This is a nanobody design run against a metallopeptidase family protein from Bacillota. Residues are numbered sequentially along each chain.

Target sequence: MGNLNEKYTIDDVHDMLEEIADTIPDVLFEDLQGGIVLIESAKMHPKSINNNLYINGEYVRNNMYNLIRIYYGSIIKTKGHLPRQQFKDKLEEVLIHEFRHHIEFKCNDFSLIKEDKEYIKKYLERYGK

Starting nanobody, the first template: EVQLVESGGGLVEAGGSLRLSCVASGLPSRIRRLAWFRQVPGQEREFVSHIQLSGGGTYYADSVKGRFTISRDNAKNAMYLQMNELKPDDTAVYYCAALSAITINRGGNIELLFWGQGTQVTVSS

Structure prediction before any mutation:
């Protein structure tokens, strides 16, 4: 993907995420077998109306492994205009949100999953028919 | 400097076994995983397996699960890949890799921070 016109390239975002990850205790990476993957493409939410609801990150669970996906394409479209520190703060917010899912899954706590559902509900209410 | 040196590749009959070794030195503190990747000429590199430096957790690509086992010897700064029930489709150059906390998927290709030189594995039918 050509990113010479973007304020932050995927490599810039990778470097920022590495700095953020260095602040996370190693114990929180336990049972995160698939690790963290920064994906070049954007991901649209299945319930998006007018192509304006992006997924910035997701926590994937299955019988075999757990992983976090971070979508560069989505984050650049939604946050790419911000000054560097504000942009990095938003990256951290996205990553920590997915880590909360990982921790809650390990502890059988589903509270963050409910918060995601309520966010989508609010979004759809704005764009009712 | 980071150095990753693979050994143990070779020619083996289908159904056979090989054990690959990777000796690592100079790893920065941010390295969180050691991994094996493989590449067939003209194709993209394919993830095979990794092991977490903290906690020792392992992960395998579906294509090798049950046949390959990754392990680590901290005293020797070495990582191993035991490859059993080898198939002709396993023929590739196998690379040792050292990965930071985040990898990059660029159009389906997995990009890593540090690579070894690679060792050839050839499985004859």
């Amino acid at each position: 993907m050509g990113n010479l016109n973007e304020k932050y390239t995927i490599d810039d975002v990778h470097d920022m995420l590495e700095e953020i990850a260095d602040t996370i205790p190693d114990v929180l990476f336990e049972d995160l077998q698939g690790g963290i993957v920064l994906i070049e493409s954007a991901k649209m939410h299945p319930k998006s109306i007018n192509n304006n609801l992006y997924i910035n990150g997701e926590y994937v669970r299955n019988n075999m492994y757990n992983l976090i996906r971070i979508y560069y394409g989505s984050i650049i479209k939604t946050k790419g205009h911000l000054p560097r520190q504000q942009f990095k703060d938003k990256l951290e917010e996205v990553l920590i949100h997915e880590f909360r899912h990982h921790i809650e899954f390990k502890c059988n706590d589903f509270s963050l999953i409910k918060e995601d559902k309520e966010y989508i509900k609010k979004y759809l209410e704005r764009y009712g028919k | 400097e980071v150095q990753l040196v693979e050994s143990g590749g070779g020619l083996v009959e289908a159904g056979g076994s090989l054990r690959l070794s990777c000796v690592a030195s100079g790893l920065p503190s941010r390295i969180r995983r050691l991994a094996w990747f493989r590449q067939v000429p003209g194709q993209e590199r394919e993830f095979v397996s990794h092991i977490q430096l903290s906690g020792g957790g392992t992960y395998y690509a579906d294509s090798v699960k049950g046949r390959f086992t990754i392990s680590r010897d901290n005293a020797k700064n070495a990582m191993y890949l035991q490859m059993n029930e080898l198939k002709p489709d396993d023929t590739a150059v196998y690379y040792c890799a050292a990965l930071s906390a985040i990898t990059i998927n660029r159009g389906g290709n997995i990009e890593l921070l540090f690579w070894g030189q690679g060792t050839q594995v050839t499985v004859s039918s």

Every pose and every verdict on binding below was computed by a structure-prediction model; nothing was measured in the lab.

## R30→M / S100→E

The first mutant changed two binder residues. R30, in CDR1, had no steady contact with the target, while S100, in CDR3, only grazed the target's E18. The changes swapped a positive side chain for a neutral one and a small polar one for an acid.

Owing to R30→M / S100→E, the predicted complex weakened drastically, and the template stayed as it was. The model could no longer place the mutant reliably, so there were no new contacts to read. This face of the target is rich in acids, so losing a positive charge and adding a negative one probably both hurt, but the pair can't be separated.

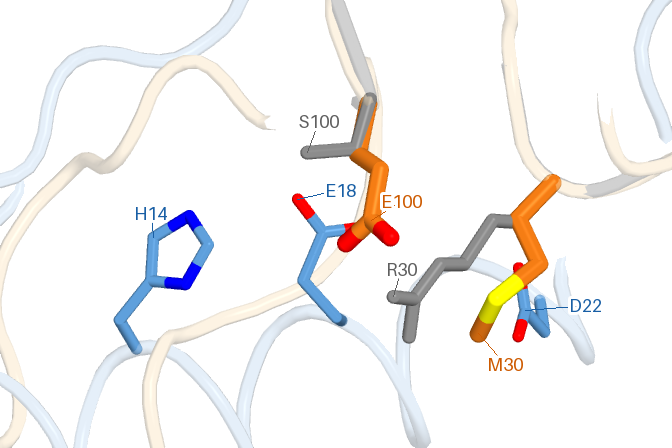
Close-up of R30→M / S100→E laid onto the template's pose, with the old side chains gray, the new ones orange, and the target's H14, E18 and D22 blue. Dashes in these pictures mark polar contacts in a single prediction; the text follows the consensus of the predictions, so the two can differ.

## T103→L

T103 sits in CDR3, where its backbone hydrogen-bonded with the backbone of the target's I36 and L38, both in a strand. The change kept the backbone and replaced a small polar side chain with a larger, greasy one.

Note: T103→L was expected to strengthen the complex with the target by a wide margin, and it became the new template. Both backbone hydrogen bonds remained, and L103 now also lay against the target's V37. The likely gain is hydrophobic contact added to a strand pairing that was already in place.

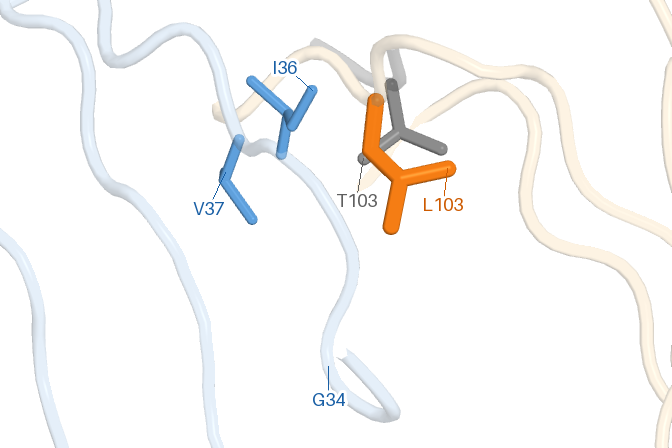
Close-up of T103→L, with the old side chain gray, the new one orange, and the target's G34, I36 and V37 blue.

## L112→Y

L112, near the end of CDR3, rested against the target's H14. The change traded an aliphatic side chain for a larger aromatic one.

Annotation for the binder: L112→Y made it bind the target better, by prediction, and the mutant became the template. Y112 still rested on H14. Elsewhere, the binder's S100 gained a hydrogen bond to the target's E18, while the binder's E111 came close to the target's D11, a pairing of like charges. A plausible reason for the gain is that a broad aromatic ring suits H14 better than leucine does.

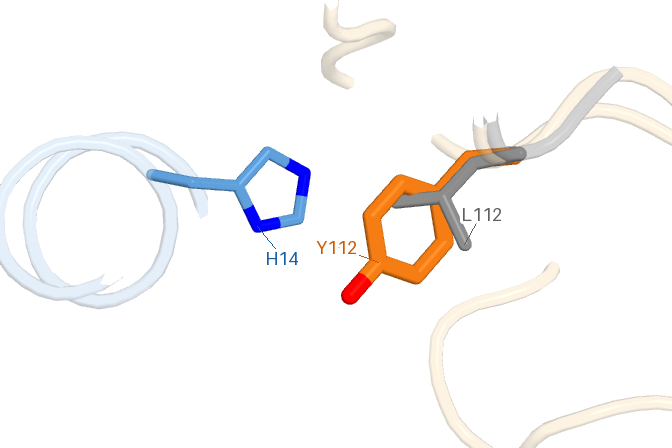
Close-up of L112→Y, with the old side chain gray, the new one orange, and the target's H14 blue.

## I102→N

I102 is a CDR3 residue whose side chain was nestled among the target's H14, L17, E18 and I36, while its backbone hydrogen-bonded to H14 and E18. The change put a polar amide in place of that aliphatic side chain.

Owing to I102→N, the modelled complex weakened drastically, so the template was kept. The mutant had no dependable pose. Asparagine is a poor substitute for a hydrophobic side chain next to L17 and I36, which probably explains the loss.

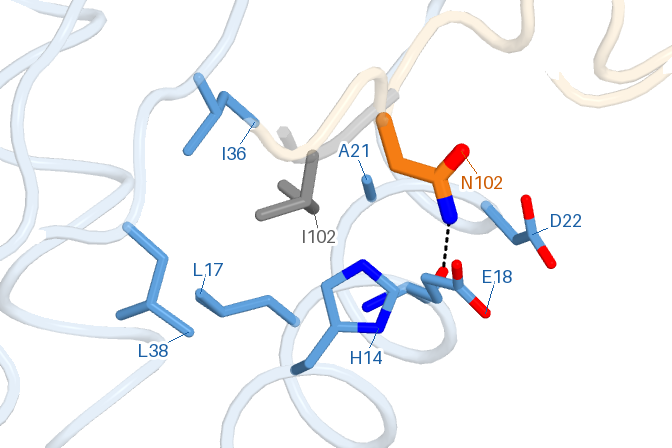
Close-up of I102→N, with the old side chain gray, the new one orange, and the target's H14, L17, E18, A21, D22, I36 and L38 blue.

## R106→K

R106, in CDR3, formed a salt bridge with the target's D11. The change kept the positive charge on a different side chain.

Note: R106→K was expected to leave the complex with the target essentially unchanged, and the template stayed. K106 kept the salt bridge to D11 and also touched the target's I10 and E40. The binder's R33 gained a hydrogen bond to the backbone of the target's Q33, while its G107 lost a backbone hydrogen bond to E40. The preserved charge likely accounts for the tie.

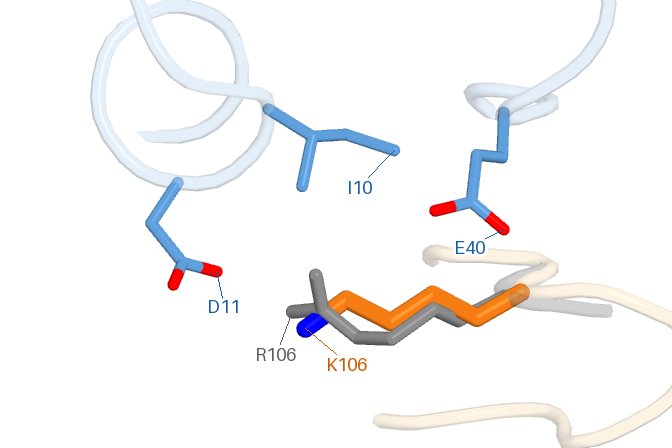
Close-up of R106→K, with the old side chain gray, the new one orange, and the target's I10, D11 and E40 blue.

## I104→M

I104, also in CDR3, leaned on the target's I10 and H14. The change replaced a branched hydrophobic side chain with a longer, unbranched one.

Annotation for the binder: I104→M made it bind the target about as well as before, by prediction, so the template was retained. M104 touched the same two residues. One hydrophobic side chain seems to have stood in for another.

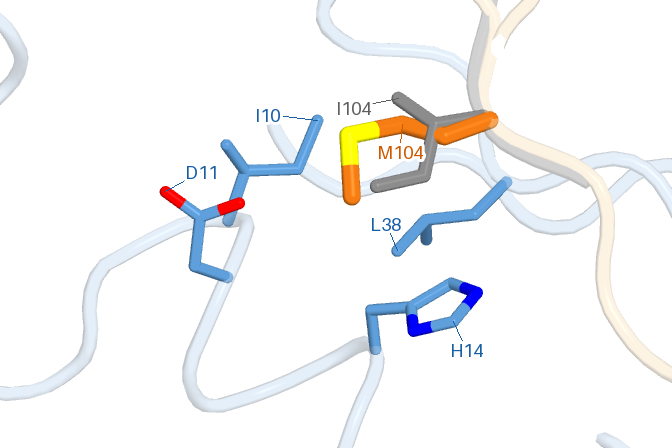
Close-up of I104→M, with the old side chain gray, the new one orange, and the target's I10, D11, H14 and L38 blue.

## A101→I

A101 sits in CDR3 beside the important position 102, and its backbone hydrogen-bonded to the target's E18. The change enlarged a very small side chain into a bulky aliphatic one.

Owing to A101→I, the predicted complex weakened, and the template was left alone. Yet the backbone hydrogen bond survived, and I101 gained contact with the target's A21 and F29. The contacts don't explain the loss; extra contact is not always extra affinity, even in a prediction.

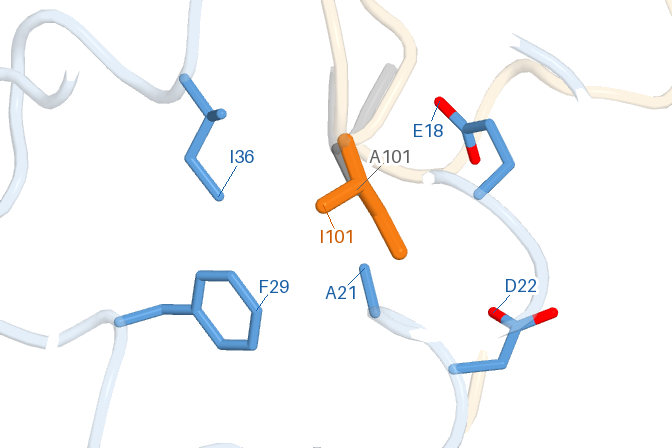
Close-up of A101→I, with the old side chain gray, the new one orange, and the target's E18, A21, D22, F29 and I36 blue.

## Q52→I / I102→V

Q52, in CDR2, lay against the target's D26. I102 held its place among H14, L17, E18 and I36. The mutant made the first residue hydrophobic and trimmed the second slightly.

Note: Q52→I / I102→V was expected to strengthen the complex with the target, and it became the template. I52 reached the target's F29 and E30 as well as D26, while V102 kept every contact of its predecessor. The binder's R32 moved its salt bridge from D22 to D26 and gained hydrogen bonds to the backbone of A21 and I24. In exchange, R30's salt bridge with D15 and L103's contact with V37 disappeared. A hydrophobic side chain near F29 is a reasonable source of the gain, but this mutant alone can't assign credit.

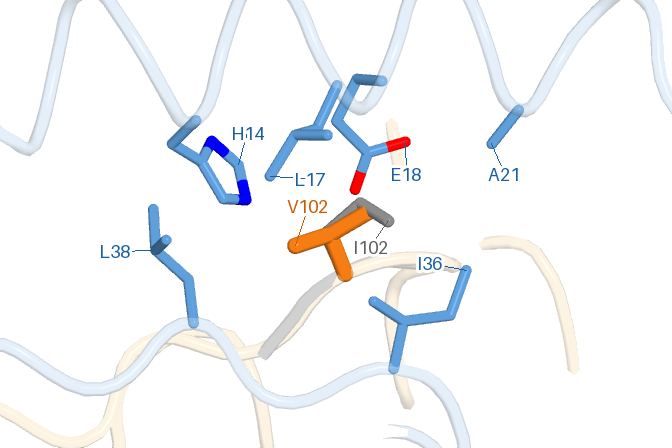
Close-up of the I102→V change, with the old side chain gray, the new one orange, and the target's H14, L17, E18, A21, I36 and L38 blue.

## R33→S / N105→K

R33, in CDR1, hydrogen-bonded through its side chain to the backbone of the target's Q33. N105, in CDR3, paired backbone to backbone with L38 and E40 and lay against I39. The changes shortened the first residue and gave the second a positive charge.

Annotation for the binder: R33→S / N105→K made it bind the target far worse, by prediction, and the template stayed. No trustworthy pose emerged. The mutant lost R33's long, charged side chain and placed a charge beside hydrophobic I39; either could be to blame.

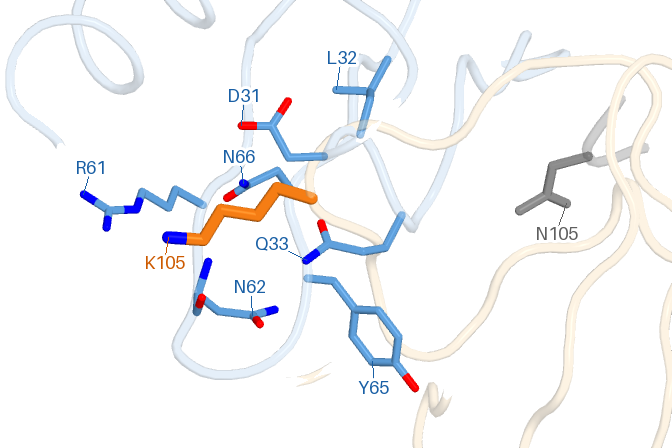
Close-up of the N105→K change laid onto the template's pose, with the old side chain gray, the new one orange, and the target's D31, L32, Q33, R61, N62, Y65 and N66 blue.

## G57→H

G57, in CDR2, came only marginally near the target's E30. The change gave a residue with no side chain a polar aromatic ring.

Owing to G57→H, the modelled complex stayed about as strong as before, and the template was kept. H57 hydrogen-bonded to E30 and touched D26, but the binder's framework residues R45 and F47 lost their contacts with the target's Y65. The gains and losses may have offset each other.

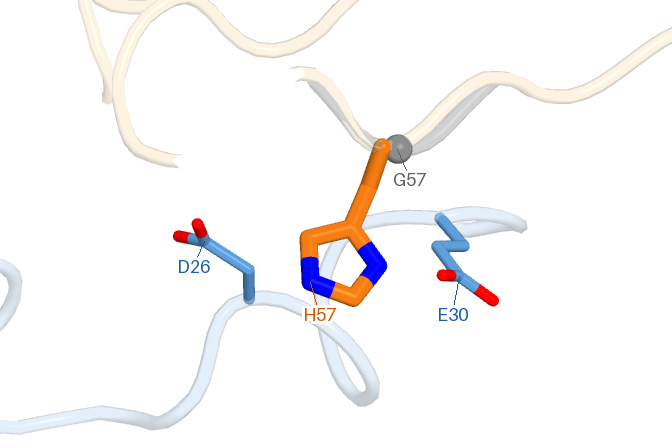
Close-up of G57→H, with the old side chain gray, the new one orange, and the target's D26 and E30 blue.

## S54→G

S54, in CDR2, hydrogen-bonded to the target's D26. The change removed its side chain.

Note: S54→G was expected to leave the complex with the target much the same, so the template held. G54 kept only a fleeting contact with D26. That hydrogen bond apparently contributed little, perhaps because other binder residues also engage D26.

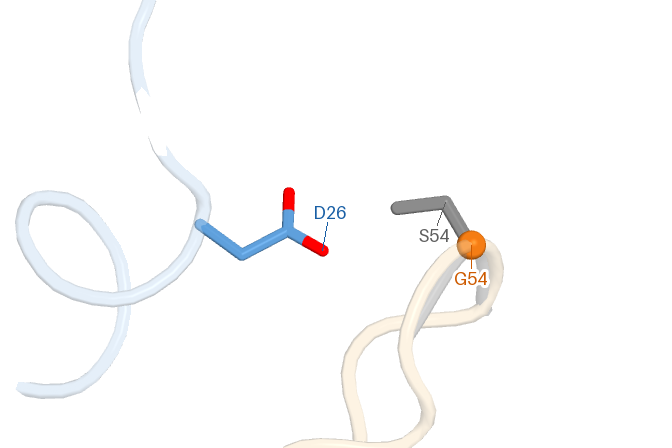
Close-up of S54→G, with the old side chain gray, the new one orange, and the target's D26 blue.

## N105→V

N105 returned, this time alone. Its backbone paired with the target's L38 and E40, and its side chain lay on I39. The change made that side chain hydrophobic.

Annotation for the binder: N105→V made it bind the target no differently to speak of, by prediction, and the template stayed. The backbone pairing held, and V105 touched V37 as well as I39. The binder's R106 gained contact with E40, while G107 lost its backbone hydrogen bond there. The intact backbone pairing probably matters more here than the side chain's polarity.

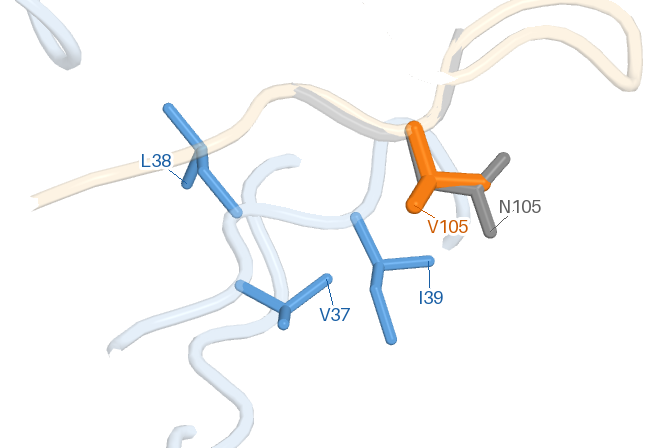
Close-up of N105→V, with the old side chain gray, the new one orange, and the target's V37, L38 and I39 blue.

## Y59→T / N105→H

Y59, in CDR2, lay across the target's E30, D31 and Q33; N105 was placed as before. The changes shrank the tyrosine and turned the asparagine into a histidine.

Owing to Y59→T / N105→H, the predicted complex held at about its earlier strength, and the template was retained. T59 touched only E30 but hydrogen-bonded to its backbone. H105 kept all of N105's contacts, and R106 newly touched I10 and E40. The new hydrogen bond may have made up for the lost aromatic surface.

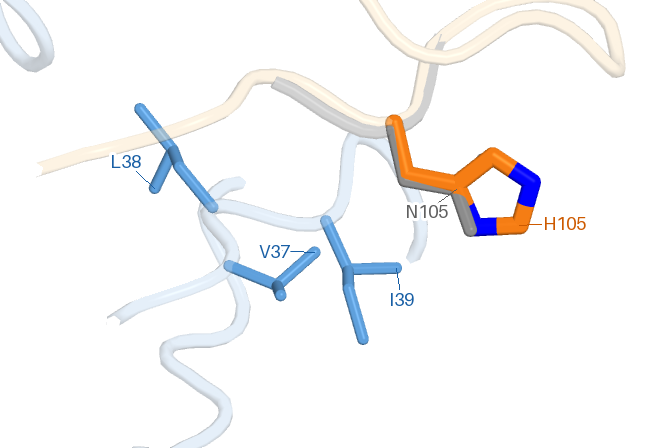
Close-up of the N105→H change, with the old side chain gray, the new one orange, and the target's V37, L38 and I39 blue.

## V102→I

V102 sat among the target's H14, L17, E18 and I36, with backbone hydrogen bonds to H14 and E18. The change restored the starting design's isoleucine while keeping I52.

Note: V102→I was expected to leave the complex with the target roughly as it was, so the template stayed. I102 made the same contacts; L103 regained V37, while F47 lost Y65 and I52 lost E30. Since valine and isoleucine came out about equal here, the earlier gain from the paired mutant probably owed more to Q52→I.

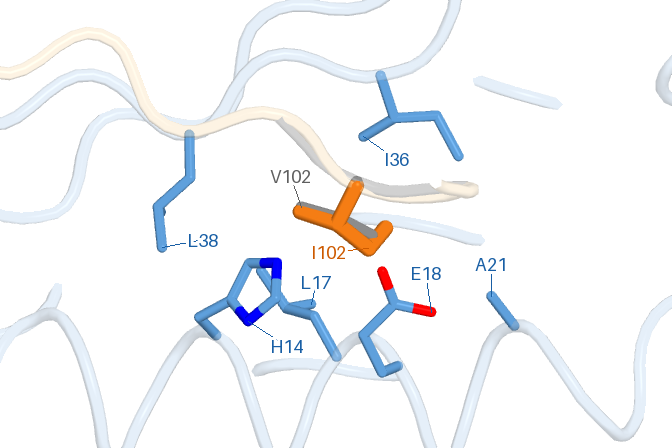
Close-up of V102→I, with the old side chain gray, the new one orange, and the target's H14, L17, E18, A21, I36 and L38 blue.

## I52→L / A101→K

I52 touched the target's D26, F29 and E30. A101 made backbone hydrogen bonds with E18 and I36. The changes swapped one aliphatic side chain for another and gave position 101 a long, positive one.

Annotation for the binder: I52→L / A101→K made it bind the target about equally well, by prediction, and the template was kept. L52 held the same three residues. K101 formed salt bridges with D22 and D26 and touched A21 and F29, but lost the backbone hydrogen bond to E18. R32 swapped its D26 salt bridge for one with D22 and lost its hydrogen bonds to A21 and I24. The new charge pairs may simply have replaced old ones.

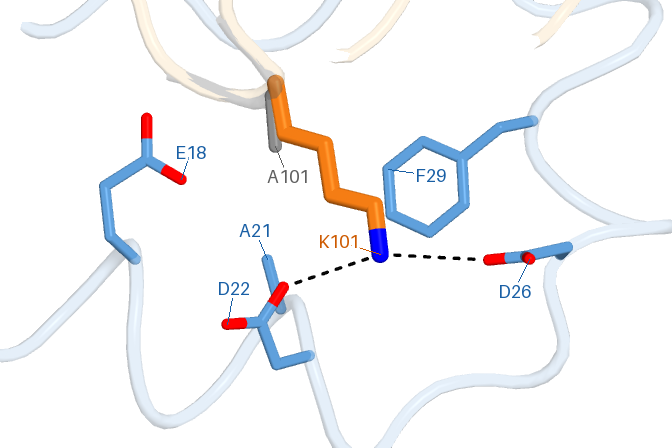
Close-up of the A101→K change, with the old side chain gray, the new one orange, and the target's E18, A21, D22, D26 and F29 blue.

## R30→K

R30 now formed a salt bridge with the target's D22 and rested on E18. The change kept its positive charge.

Owing to R30→K, the modelled complex stayed about as it was, and so did the template. K30 paired with D15 instead and touched H14, while F47 lost a backbone hydrogen bond to Y65. With several acids nearby, a positive side chain has more than one possible partner.

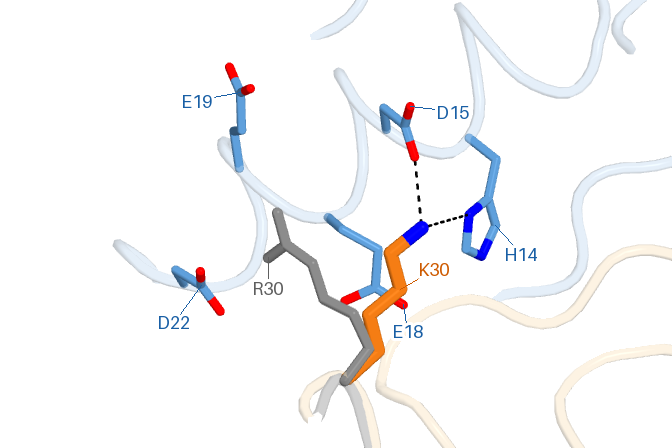
Close-up of R30→K, with the old side chain gray, the new one orange, and the target's H14, D15, E18, E19 and D22 blue.

## V102→N

V102 still filled the site between the target's H14, L17, E18 and I36. The change brought asparagine to this position again, now replacing valine.

Note: V102→N was expected to weaken the complex with the target severely, so the template was unchanged. Once more, no reliable pose remained. The likely reason is the same: a polar side chain fits badly where a hydrophobic one had been.

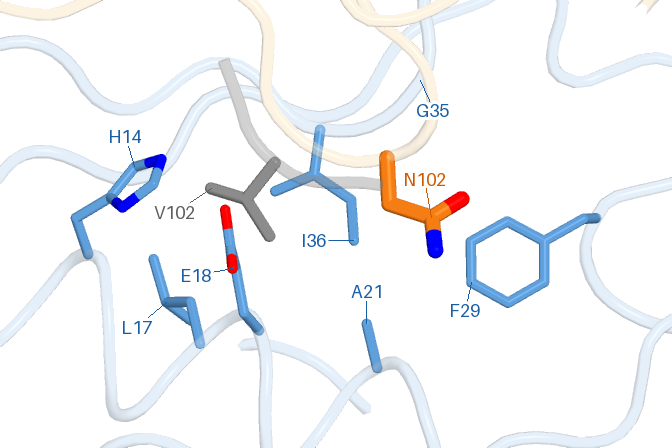
Close-up of V102→N, with the old side chain gray, the new one orange, and the target's H14, L17, E18, A21, F29, G35 and I36 blue.

## The final design

The best design overall carries Q52→I, I102→V, T103→L and L112→Y, and is predicted to bind far better than the starting nanobody.

Final sequence: EVQLVESGGGLVEAGGSLRLSCVASGLPSRIRRLAWFRQVPGQEREFVSHIILSGGGTYYADSVKGRFTISRDNAKNAMYLQMNELKPDDTAVYYCAALSAVLINRGGNIEYLFWGQGTQVTVSS

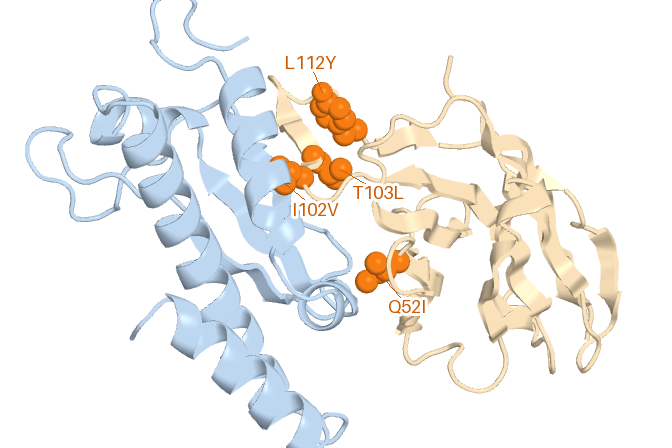
The whole final complex, with the target pale blue, the binder pale orange, and the side chains that differ from the start shown as orange spheres.

## What this target wants from a binder

The predictions favor a CDR3 that pairs with the target's I36–E40 strand region through its backbone and offers hydrophobic side chains. Position 102 is the clearest case: valine and isoleucine both served, while asparagine failed badly each time. Leucine at 103 brought a large predicted gain over threonine, and isoleucine or methionine suited 104. At 112, tyrosine was favored over leucine against H14.

In CDR2, position 52 favors an aliphatic side chain near F29, with isoleucine and leucine both workable, though each was tried only alongside another change.

The target's acids call for positive charge. Lysine and arginine were interchangeable at 106, facing D11, and at 30, near D15 and D22. Removing the charge at 30 while adding an acid at 100 went very badly, though which change did the harm is unknown.

Some positions are forgiving. Position 105 accepted valine, and histidine in a pair; lysine appeared only in a failed pair with R33→S, so both lysine at 105 and the loss of R33 deserve caution. Changes at 54 and 57 hardly mattered. At 101, isoleucine hurt despite added contacts, while lysine was tolerated alongside I52→L. The broader lesson is to protect the hydrophobic core and the charge pairing first, and not to count new contacts as gains in themselves.